The target was a DUF86 domain-containing protein from Methylocystaceae, possibly one domain of a longer chain: MRRKTPLAPVGHMLESAVLALSYVEGMSKDDFVADRRTRQAVVMNLLIIGEMAGRLARDHNEFCAKYPDAPWLKMTSMRNRIAHGYFELDLDIVWDTVNYSLPELIAFLEPIHKELLRQDSRC
The starting binder was a nanobody, numbered here sequentially along its chain: QVQLQESGGGLVQPGGSLRLSCTASESISNILSMGWYRQISGKERELVARIFTYGDRTDYSDSVKGRFTITRDNTKNTVYLQMNSLKRGDTAVYYCNALYIRNGQRYYIWGQGTQVTVSS

Backbone model:
Amino acid sequence: MRRKTPLAPVGHMLESAVLALSYVEGMSKDDFVADRRTRQAVVMNLLIIGEMAGRLARDHNEFCAKYPDAPWLKMTSMRNRIAHGYFELDLDIVWDTVNYSLPELIAFLEPIHKELLRQDSRC
Amino acid sequence: QVQLQESGGGLVQPGGSLRLSCTASESISNILSMGWYRQISGKERELVARIFTYGDRTDYSDSVKGRFTITRDNTKNTVYLQMNSLKRGDTAVYYCNALYIRNGQRYYIWGQGTQVTVSS
């Protein structure tokens, strides 16, 4: 099992962020609001990102300490806000997260992921 | 500016095979996915196949599953689409597509397209 390293959760966060971006390609906000299947797919990927960020903070605290500017808490807070409200989905927050927060997250995580891959392949 | 260069299109008989190639014109560290869309005459452009940098994930449209295979050479920023068992309904202009991030913004870029014609 490779679950003990930060490589897998960082990779899952990147994969989910890219999927969410791909799902909204070419959509306006009104298109997104009207498309329940796309909304549900996007929300699932945002929840995965938040779960992985929480897992990193809990299981890999030395790794997280290397990146004090990382958005780990922002992503966990985003997950909580999306799930808040008793069957009410905050579509404005979801839309803004996909369009403005996910590109920043990807840009932040990509060099980290490349470094983790180099460490994993040294043997 | 990143550019995509396609090659490999052409005329082929039903049941035949073609292999498309698409290369990014510069080394970009943030290529997140590359793939192929097609536009059949008189129809809207549709996804054919897409390969992602993270998670070893590939997506295929239902119409091509089992016949087409997308692969990527990470050292060359090149993707290949192997198209087997071609049918007349596969006749289309095939466009390479890539997603990347620059300065915190996402970009979707397209090649010029290459014609694939399946005809007896």
């Amino acid at each position: 099992m490779r679950r003990k390293t930060p490589l897998a959760p960082v990779g899952h966060m990147l994969e989910s962020a890219v999927l969410a971006l791909s799902y909204v390609e070419g959509m306006s906000k009104d298109d997104f609001v009207a498309d329940r299947r796309t909304r549900q797919a996007v929300v699932m990927n945002l929840l995965i990102i938040g779960e992985m960020a929480g897992r990193l903070a809990r299981d890999h605290n030395e790794f997280c300490a290397k990146y004090p500017d990382a958005p780990w808490l922002k992503m966990t807070s985003m997950r909580n806000r999306i799930a808040h409200g008793y069957f009410e989905l905050d579509l404005d927050i979801v839309w803004d997260t996909v369009n403005y927060s996910l590109p920043e997250l990807i840009a932040f995580l990509e060099p980290i992921h490349k470094e983790l891959l180099r460490q994993d392949s040294r043997c | 500016q990143v550019q995509l260069q396609e090659s490999g299109g052409g005329l082929v008989q039903p049941g035949g095979s073609l292999r498309l190639s698409c290369t990014a014109s510069e080394s970009i560290s943030n290529i997140l996915s590359m793939g192929w869309y097609r536009q059949i005459s008189g129809k809207e452009r549709e996804l054919v196949a897409r390969i992602f940098t993270y998670g070893d994930r590939t997506d295929y449209s239902d119409s091509v599953k089992g016949r087409f295979t997308i692969t990527r050479d990470n050292t060359k920023n090149t993707v290949y689409l192997q198209m087997n068992s071609l049918k007349r309904g596969d006749t289309a202009v095939y466009y390479c597509n890539a997603l990347y991030i620059r300065n915190g913004q996402r970009y979707y870029i397209w090649g010029q397209g290459t014609q694939v014609t399946v005809s007896s």
All structures were modelled, and each outcome is a prediction drawn from how good the modelled interface looked, not a measurement.

The first variant carried two CDR2 substitutions, F52→I and Y54→I, and its predicted affinity fell. In the parent sequence, F52 packed against target residues V18 and L19, while Y54 lay against L14, E15, E110 and H113 and hydrogen-bonded to E110. The variant's pose was too uncertain to show what replaced those contacts. Isoleucine is greasy but has neither an aromatic ring nor a hydroxyl, which may be why it was a poor substitute; the pair does not show which loss mattered more. The parent sequence was kept.

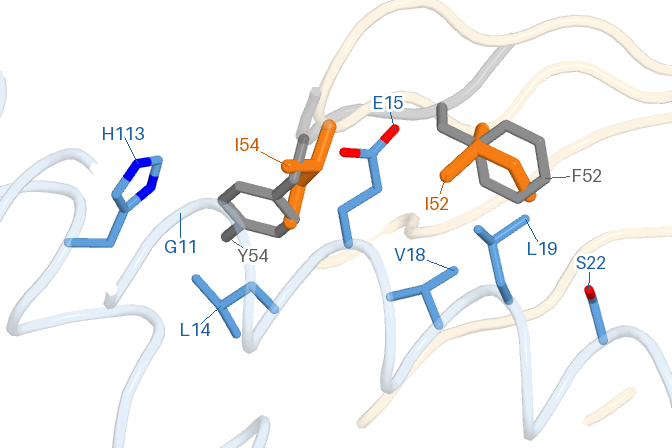
Close-up of F52→I and Y54→I, with the old side chains in gray, the new ones in orange and target residues including L14, E15, V18 and L19 in blue. The close-ups each come from a single predicted structure, whose polar contacts are dashed; the discussion ignores those that don't recur across predictions.

Next came two CDR3 substitutions, I101→L and R106→K. Predicted affinity fell again, and the parent sequence stood. I101 had packed on the target's P103 and I106, and R106 had rested on L21 and N99 with a hydrogen bond to N99. Both substitutions were conservative, keeping a hydrophobic residue at 101 and a positive charge at 106. The variant's contacts could not be read with confidence, so the cause stays open, though lysine's smaller polar head group may have served N99 less well than arginine's.

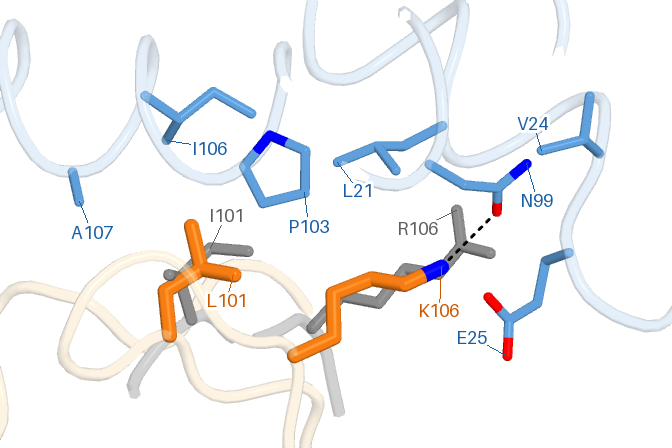
Close-up of I101→L and R106→K, with target residues L21, N99, P103 and I106 among those drawn.

A third variant combined S29→G in CDR1 with Y54→F and G55→Y in CDR2. Its predicted affinity was lower than the parent's, so it was not carried forward. S29 had only grazed the target's E110 and K114, and G55 had only grazed E15; Y54 was the substantial contact of the three, reaching L14, E15, E110 and H113. Phenylalanine keeps the ring but drops the hydroxyl that could hydrogen-bond to E110, a plausible part of the loss. With no reliable pose and three substitutions at once, the blame cannot be assigned.

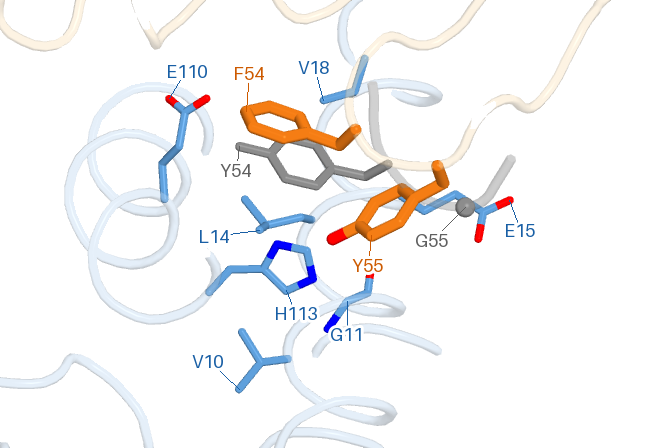
Close-up of Y54→F and G55→Y, the variant laid onto the earlier design's pose, with target residues L14, E15, E110 and H113 among those drawn.

N30→D in CDR1 was then paired with I101→V in CDR3, and predicted affinity rose. N30 had made only slight contact with the target's E110; D30 formed a salt bridge with K114. V101 kept the packing on P103 and I106 and also touched A107, while the unchanged F52 added a contact with S22. The new pairing of opposite charges probably helped, but the two substitutions were not separated. Both entered the new parent sequence.

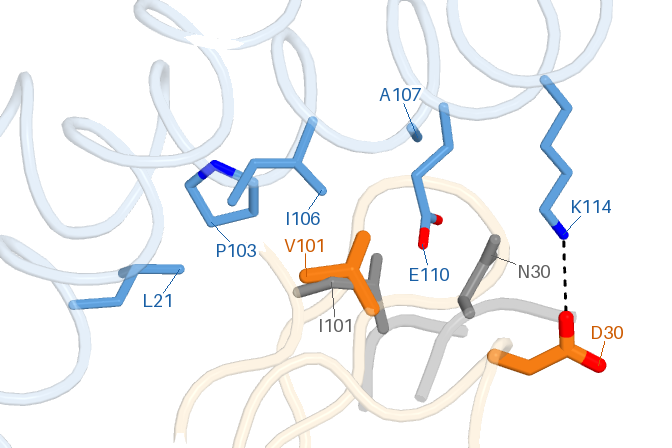
Close-up of N30→D and I101→V, with target residues P103, I106, A107, E110 and K114 among those drawn.

On this parent, Y54→F was combined with Y108→H in CDR3. Predicted affinity fell sharply, and the parent sequence was retained. Y54 had packed on the target's L14, E15 and H113; F54 met E15, V18 and L19 instead. Y108 had packed on E25 and hydrogen-bonded through its side chain to the backbone of L21, whereas H108 held no lasting contact. The whole pose shifted, and F52 lost V18 and L19. Losing the tyrosine's contacts at 108 may have contributed, but the shift blurs the role of each substitution.

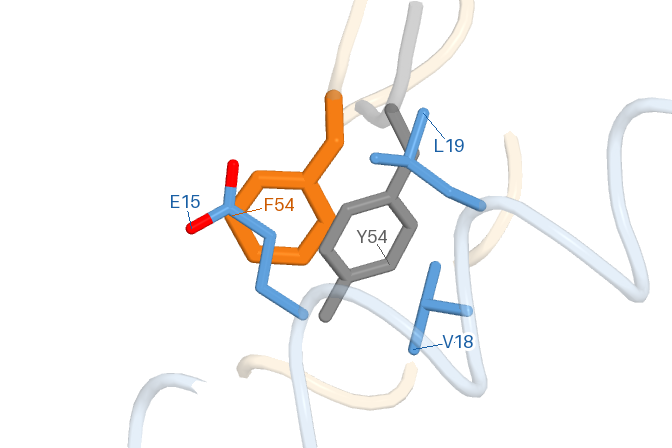
Close-up of Y54→F, the old binder laid onto the new pose, with target residues E15, V18 and L19.

Two phenylalanines followed in CDR3, V101→F and Y108→F, with a large drop in predicted affinity. The parent's V101 fitted against P103, I106 and A107 of the target, and its Y108 bonded to the backbone of L21 and packed on E25. Phenylalanine at 108 is nearly the same shape as tyrosine but cannot make that hydrogen bond; at 101 it is much bulkier than valine. Either change could have been costly, and no dependable pose was available to tell them apart. The parent sequence did not change.

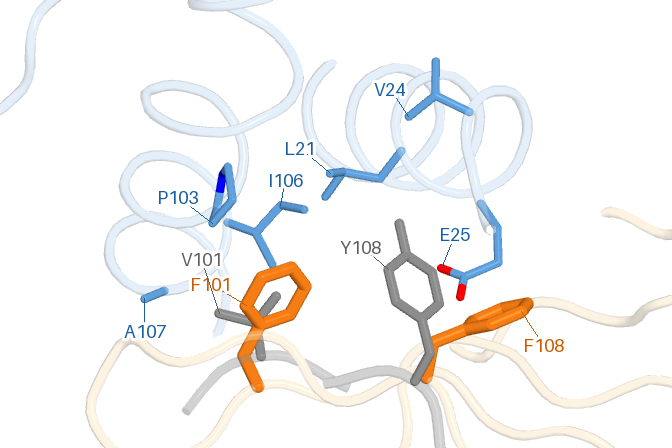
Close-up of V101→F and Y108→F, with target residues L21, E25, P103, I106 and A107 among those drawn.

The following variant had a single substitution, Y54→I. Predicted affinity fell far below the parent's, so the tyrosine stayed. Here the effect belonged to position 54 alone. Y54 had packed on the target's L14, E15 and H113, a mix of greasy and polar neighbours that a tyrosine, with both ring and hydroxyl, plausibly suits better than a purely aliphatic side chain. The new contacts themselves could not be resolved.

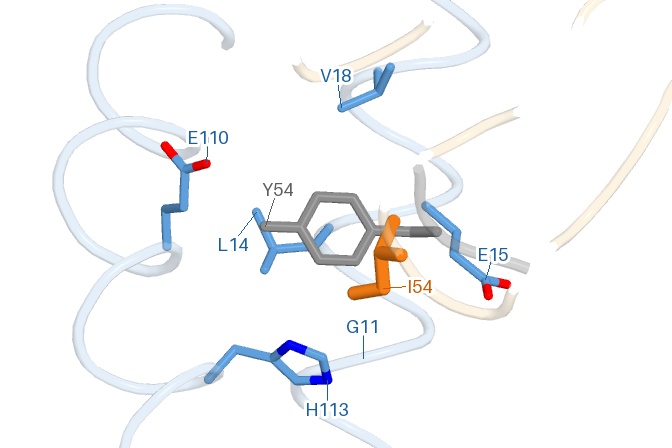
Close-up of Y54→I, with target residues L14, E15, E110 and H113 among those drawn.

L32→F in CDR1 and R106→Y in CDR3 were tried together. The result was a steep fall in predicted affinity, and neither was adopted. L32 had packed on the target's V18 and I106; R106 had packed on L21, N99 and P103 and hydrogen-bonded to N99. Tyrosine removes the positive charge at 106, and phenylalanine puts a larger, flat ring where leucine had been. Those differences may matter, but the modelled pose was too unsure to divide the loss between them.

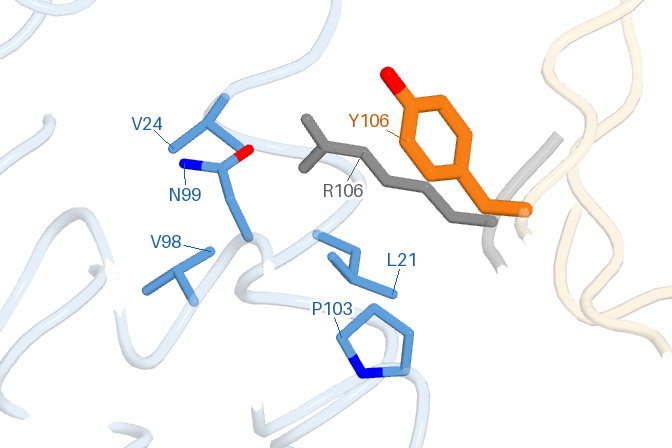
Close-up of R106→Y, the variant laid onto the earlier design's pose, with target residues L21, N99 and P103 among those drawn.

R57→K, alone in CDR2, lowered predicted affinity, and the arginine was kept. R57 had packed on the target's L19. K57 left L19 and instead packed on E15, forming a salt bridge with it. On paper that is a gain, so the contacts do not readily explain the result; perhaps the lost cover over L19 outweighed the new charge pairing.

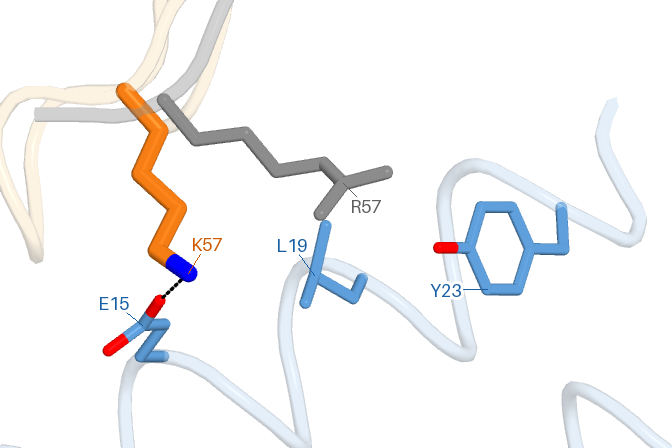
Close-up of R57→K, with target residues E15, L19 and Y23.

Three substitutions came next: Y54→P in CDR2, and G104→R and Y108→K in CDR3. Predicted affinity dropped heavily, leaving the parent sequence as it was. Y54 had supplied packing on the target's L14, E15 and H113, and Y108 its bond to the L21 backbone and its contact with E25; G104 had only brushed P103, E104 and A107. Proline and lysine both discard an aromatic ring, a likely handicap, but the set gave no trustworthy pose and says nothing about G104→R by itself.

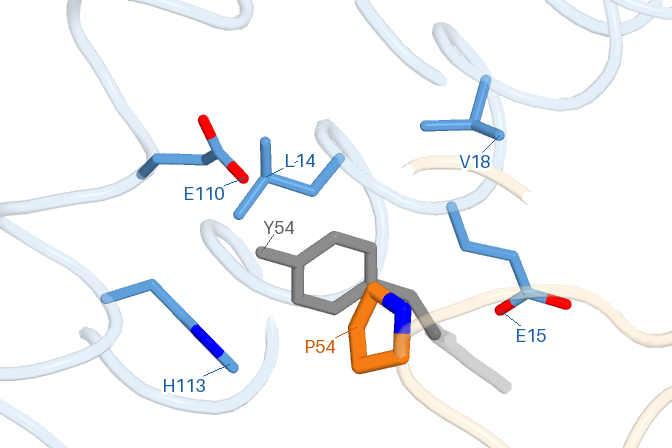
Close-up of Y54→P, the variant laid onto the earlier design's pose, with target residues L14, E15, E110 and H113 among those drawn.

Another CDR3 pair, L99→N and Y108→K, also cut predicted affinity severely, and the parent sequence remained. L99 had made only light contact with the target's V18, L21 and S22, while Y108 was the firmer anchor at L21 and E25. Lysine's charge could in principle attract E25, but any such benefit did not rescue the variant. Losing the tyrosine ring is a reasonable suspect, though L99→N cannot be excluded and the new contacts were unclear.

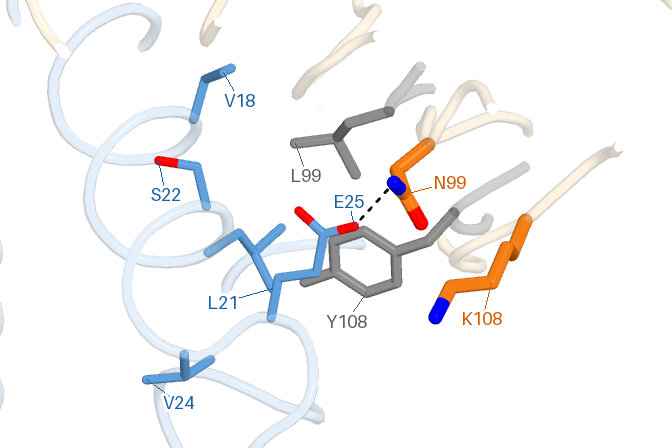
Close-up of L99→N and Y108→K, with target residues V18, L21, S22 and E25 among those drawn.

L32→K, a lone CDR1 substitution, brought a large fall in predicted affinity and was dropped. The leucine had packed on V18 and I106, two hydrophobic target residues. A charged lysine is a poor match for such greasy surroundings, which likely accounts for the loss, although no confident arrangement of K32 emerged.

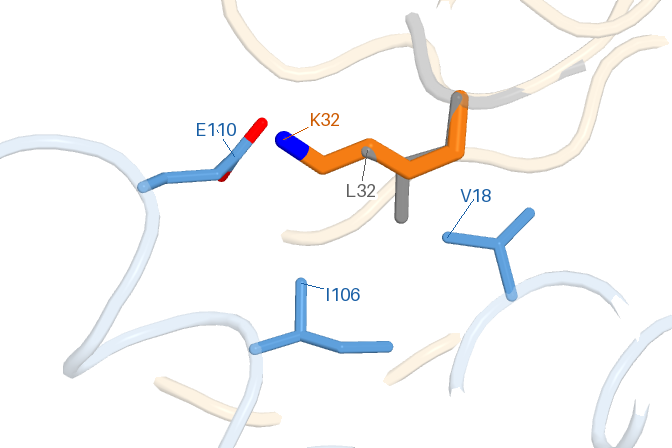
Close-up of L32→K, the variant laid onto the earlier design's pose, with target residues V18, I106 and E110.

G104→R was then tested alone, and predicted affinity rose. The glycine, with no side chain to offer, had only skimmed the target's P103, E104 and A107. R104 packed on the target's E104, and the unchanged R50 of the binder gained a hydrogen bond to S22. A long, positively charged side chain facing an acidic residue is a sensible source of the gain. R104 joined the parent sequence.

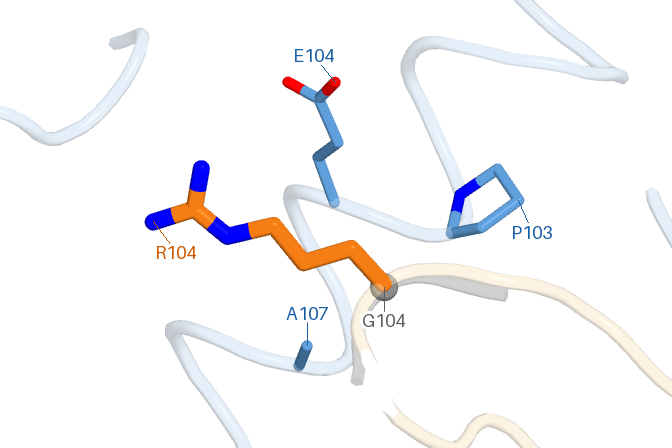
Close-up of G104→R, with target residues P103, E104 and A107.

Onto this parent went L32→Y, G55→K and R104→A. Predicted affinity fell a long way, and the parent sequence was kept. L32 had packed on the target's V18 and I106, R104 on the target's E104, and G55 had hardly met E15. Alanine takes away both the reach and the charge of R104, while tyrosine puts a bulkier, more polar group at 32. Either may have hurt, but the pose was unreliable and the three effects remain entangled.

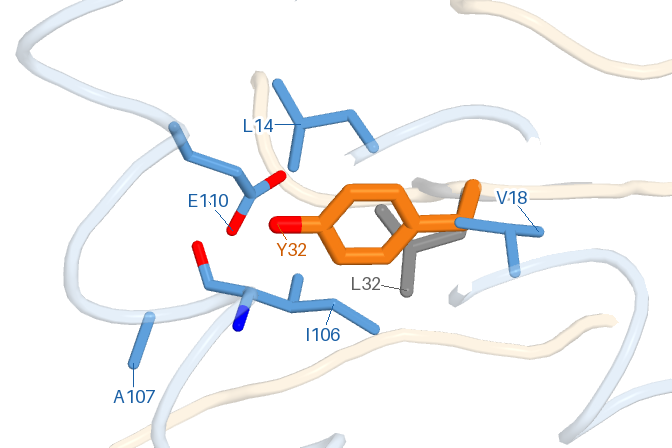
Close-up of L32→Y, the variant laid onto the earlier design's pose, with target residues L14, V18, I106 and E110 among those drawn.

Y54→I returned as a single substitution, now beside R104. Predicted affinity again fell far, and Y54 stayed. This time the contacts could be read: I54 still packed on the target's L14 and E15 but no longer touched H113. The smaller, non-aromatic side chain probably covered too little of this patch.

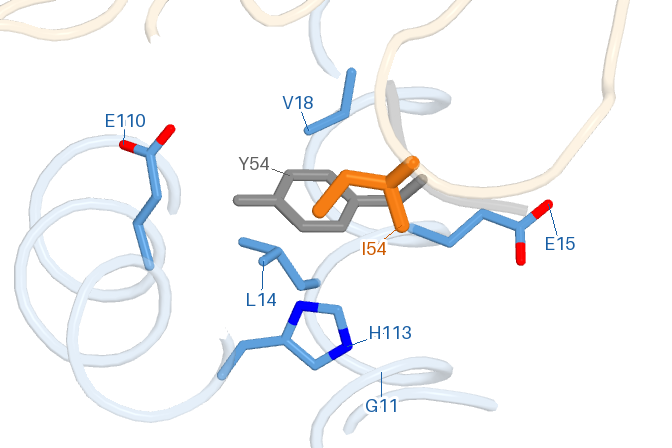
Close-up of Y54→I, with target residues L14, E15 and H113 among those drawn.

Three substitutions were then made together, I31→L and S33→I in CDR1 and Q105→E in CDR3, and predicted affinity rose. Neither I31 nor L31 held a steady target contact. S33 had none either, but I33 packed on V18, while Q105's faint touch on P103 vanished with E105. Some contacts were lost elsewhere: R50 to S22, N97 to E25, and the packing of Y108 on L21. The added hydrophobic contact at V18 is the clearest candidate for the gain, though the trio was never split. All three substitutions were carried forward.

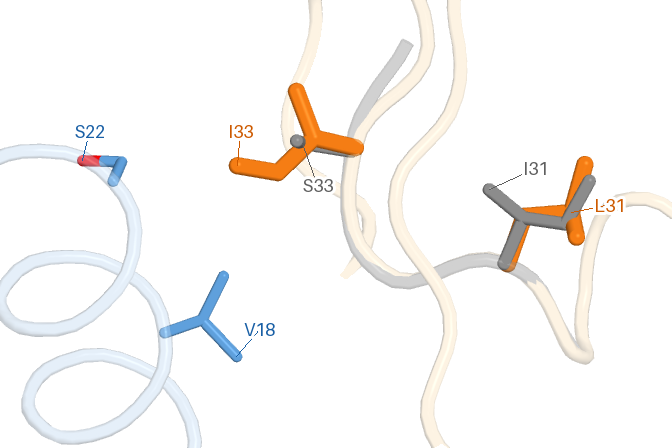
Close-up of I31→L and S33→I, with target residues V18 and S22.

V101→T and R106→W, both in CDR3, sent predicted affinity down sharply, so the parent sequence held. V101 had packed on the target's P103, I106 and A107, and R106 on L21 and N99, with a hydrogen bond to N99. Threonine is close to valine in size but more polar, and tryptophan is large and uncharged; both look less suited to their neighbours. The pose was too doubtful to apportion the loss.

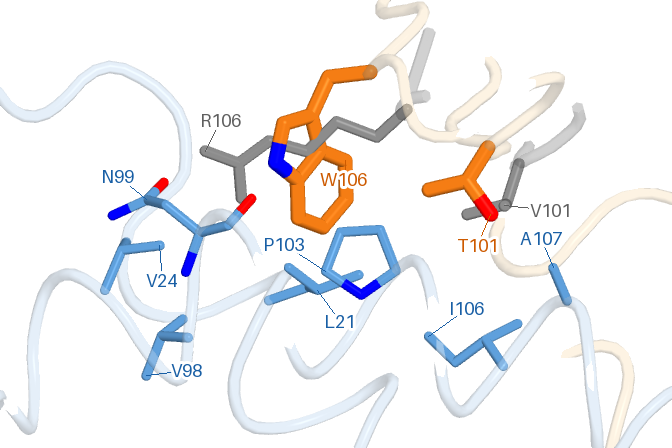
Close-up of V101→T and R106→W, the variant laid onto the earlier design's pose, with target residues L21, N99, P103 and I106 among those drawn.

The best design overall was therefore the parent carrying N30→D, I31→L, S33→I, I101→V, G104→R and Q105→E. Its predicted affinity was far above the starting binder's, with moderate confidence in the modelled interface: QVQLQESGGGLVQPGGSLRLSCTASESISDLLIMGWYRQISGKERELVARIFTYGDRTDYSDSVKGRFTITRDNTKNTVYLQMNSLKRGDTAVYYCNALYVRNRERYYIWGQGTQVTVSS

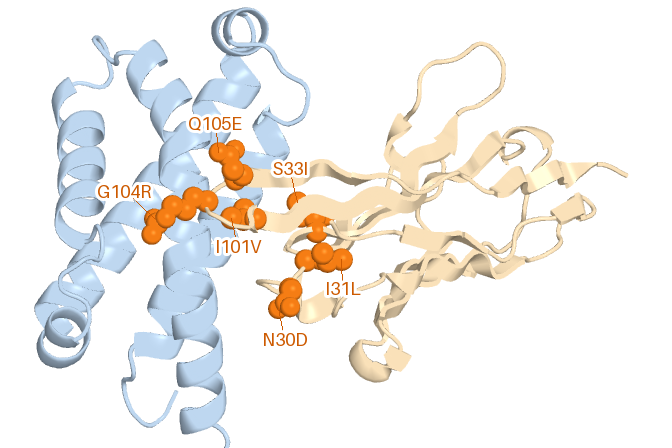
The whole final complex, with the target in pale blue, the binder in pale orange and the side chains that differ from the start as orange spheres.

For this target, the predictions favor a hydrophobic core edged with well-placed charges. Position 32 calls for leucine against V18 and I106: lysine failed alone, and the aromatic replacements failed in company. Position 54 calls for tyrosine beside L14, E15 and H113; isoleucine was costly by itself, and phenylalanine and proline did no better within combinations. F52 appears useful over V18 and L19, and I33 may add to that patch, but neither was tested alone.

In CDR3, position 101 seems to want a compact, branched hydrophobic side chain near P103, I106 and A107, with valine the favored choice so far. Arginine is favored at 104, opposite the target's E104, where it forms a salt bridge in the final model. Arginine at 106, beside L21 and N99, and tyrosine at 108, near E25, lost ground whenever they were replaced, but always alongside another substitution. At position 57, arginine over L19 was preferred to lysine, despite lysine's salt bridge with E15. D30 probably helps by pairing with K114.

What to avoid, on these predictions, is charge against the V18 and I106 patch, loss of the tyrosine at 54, and the assumption that a new salt bridge repays lost packing.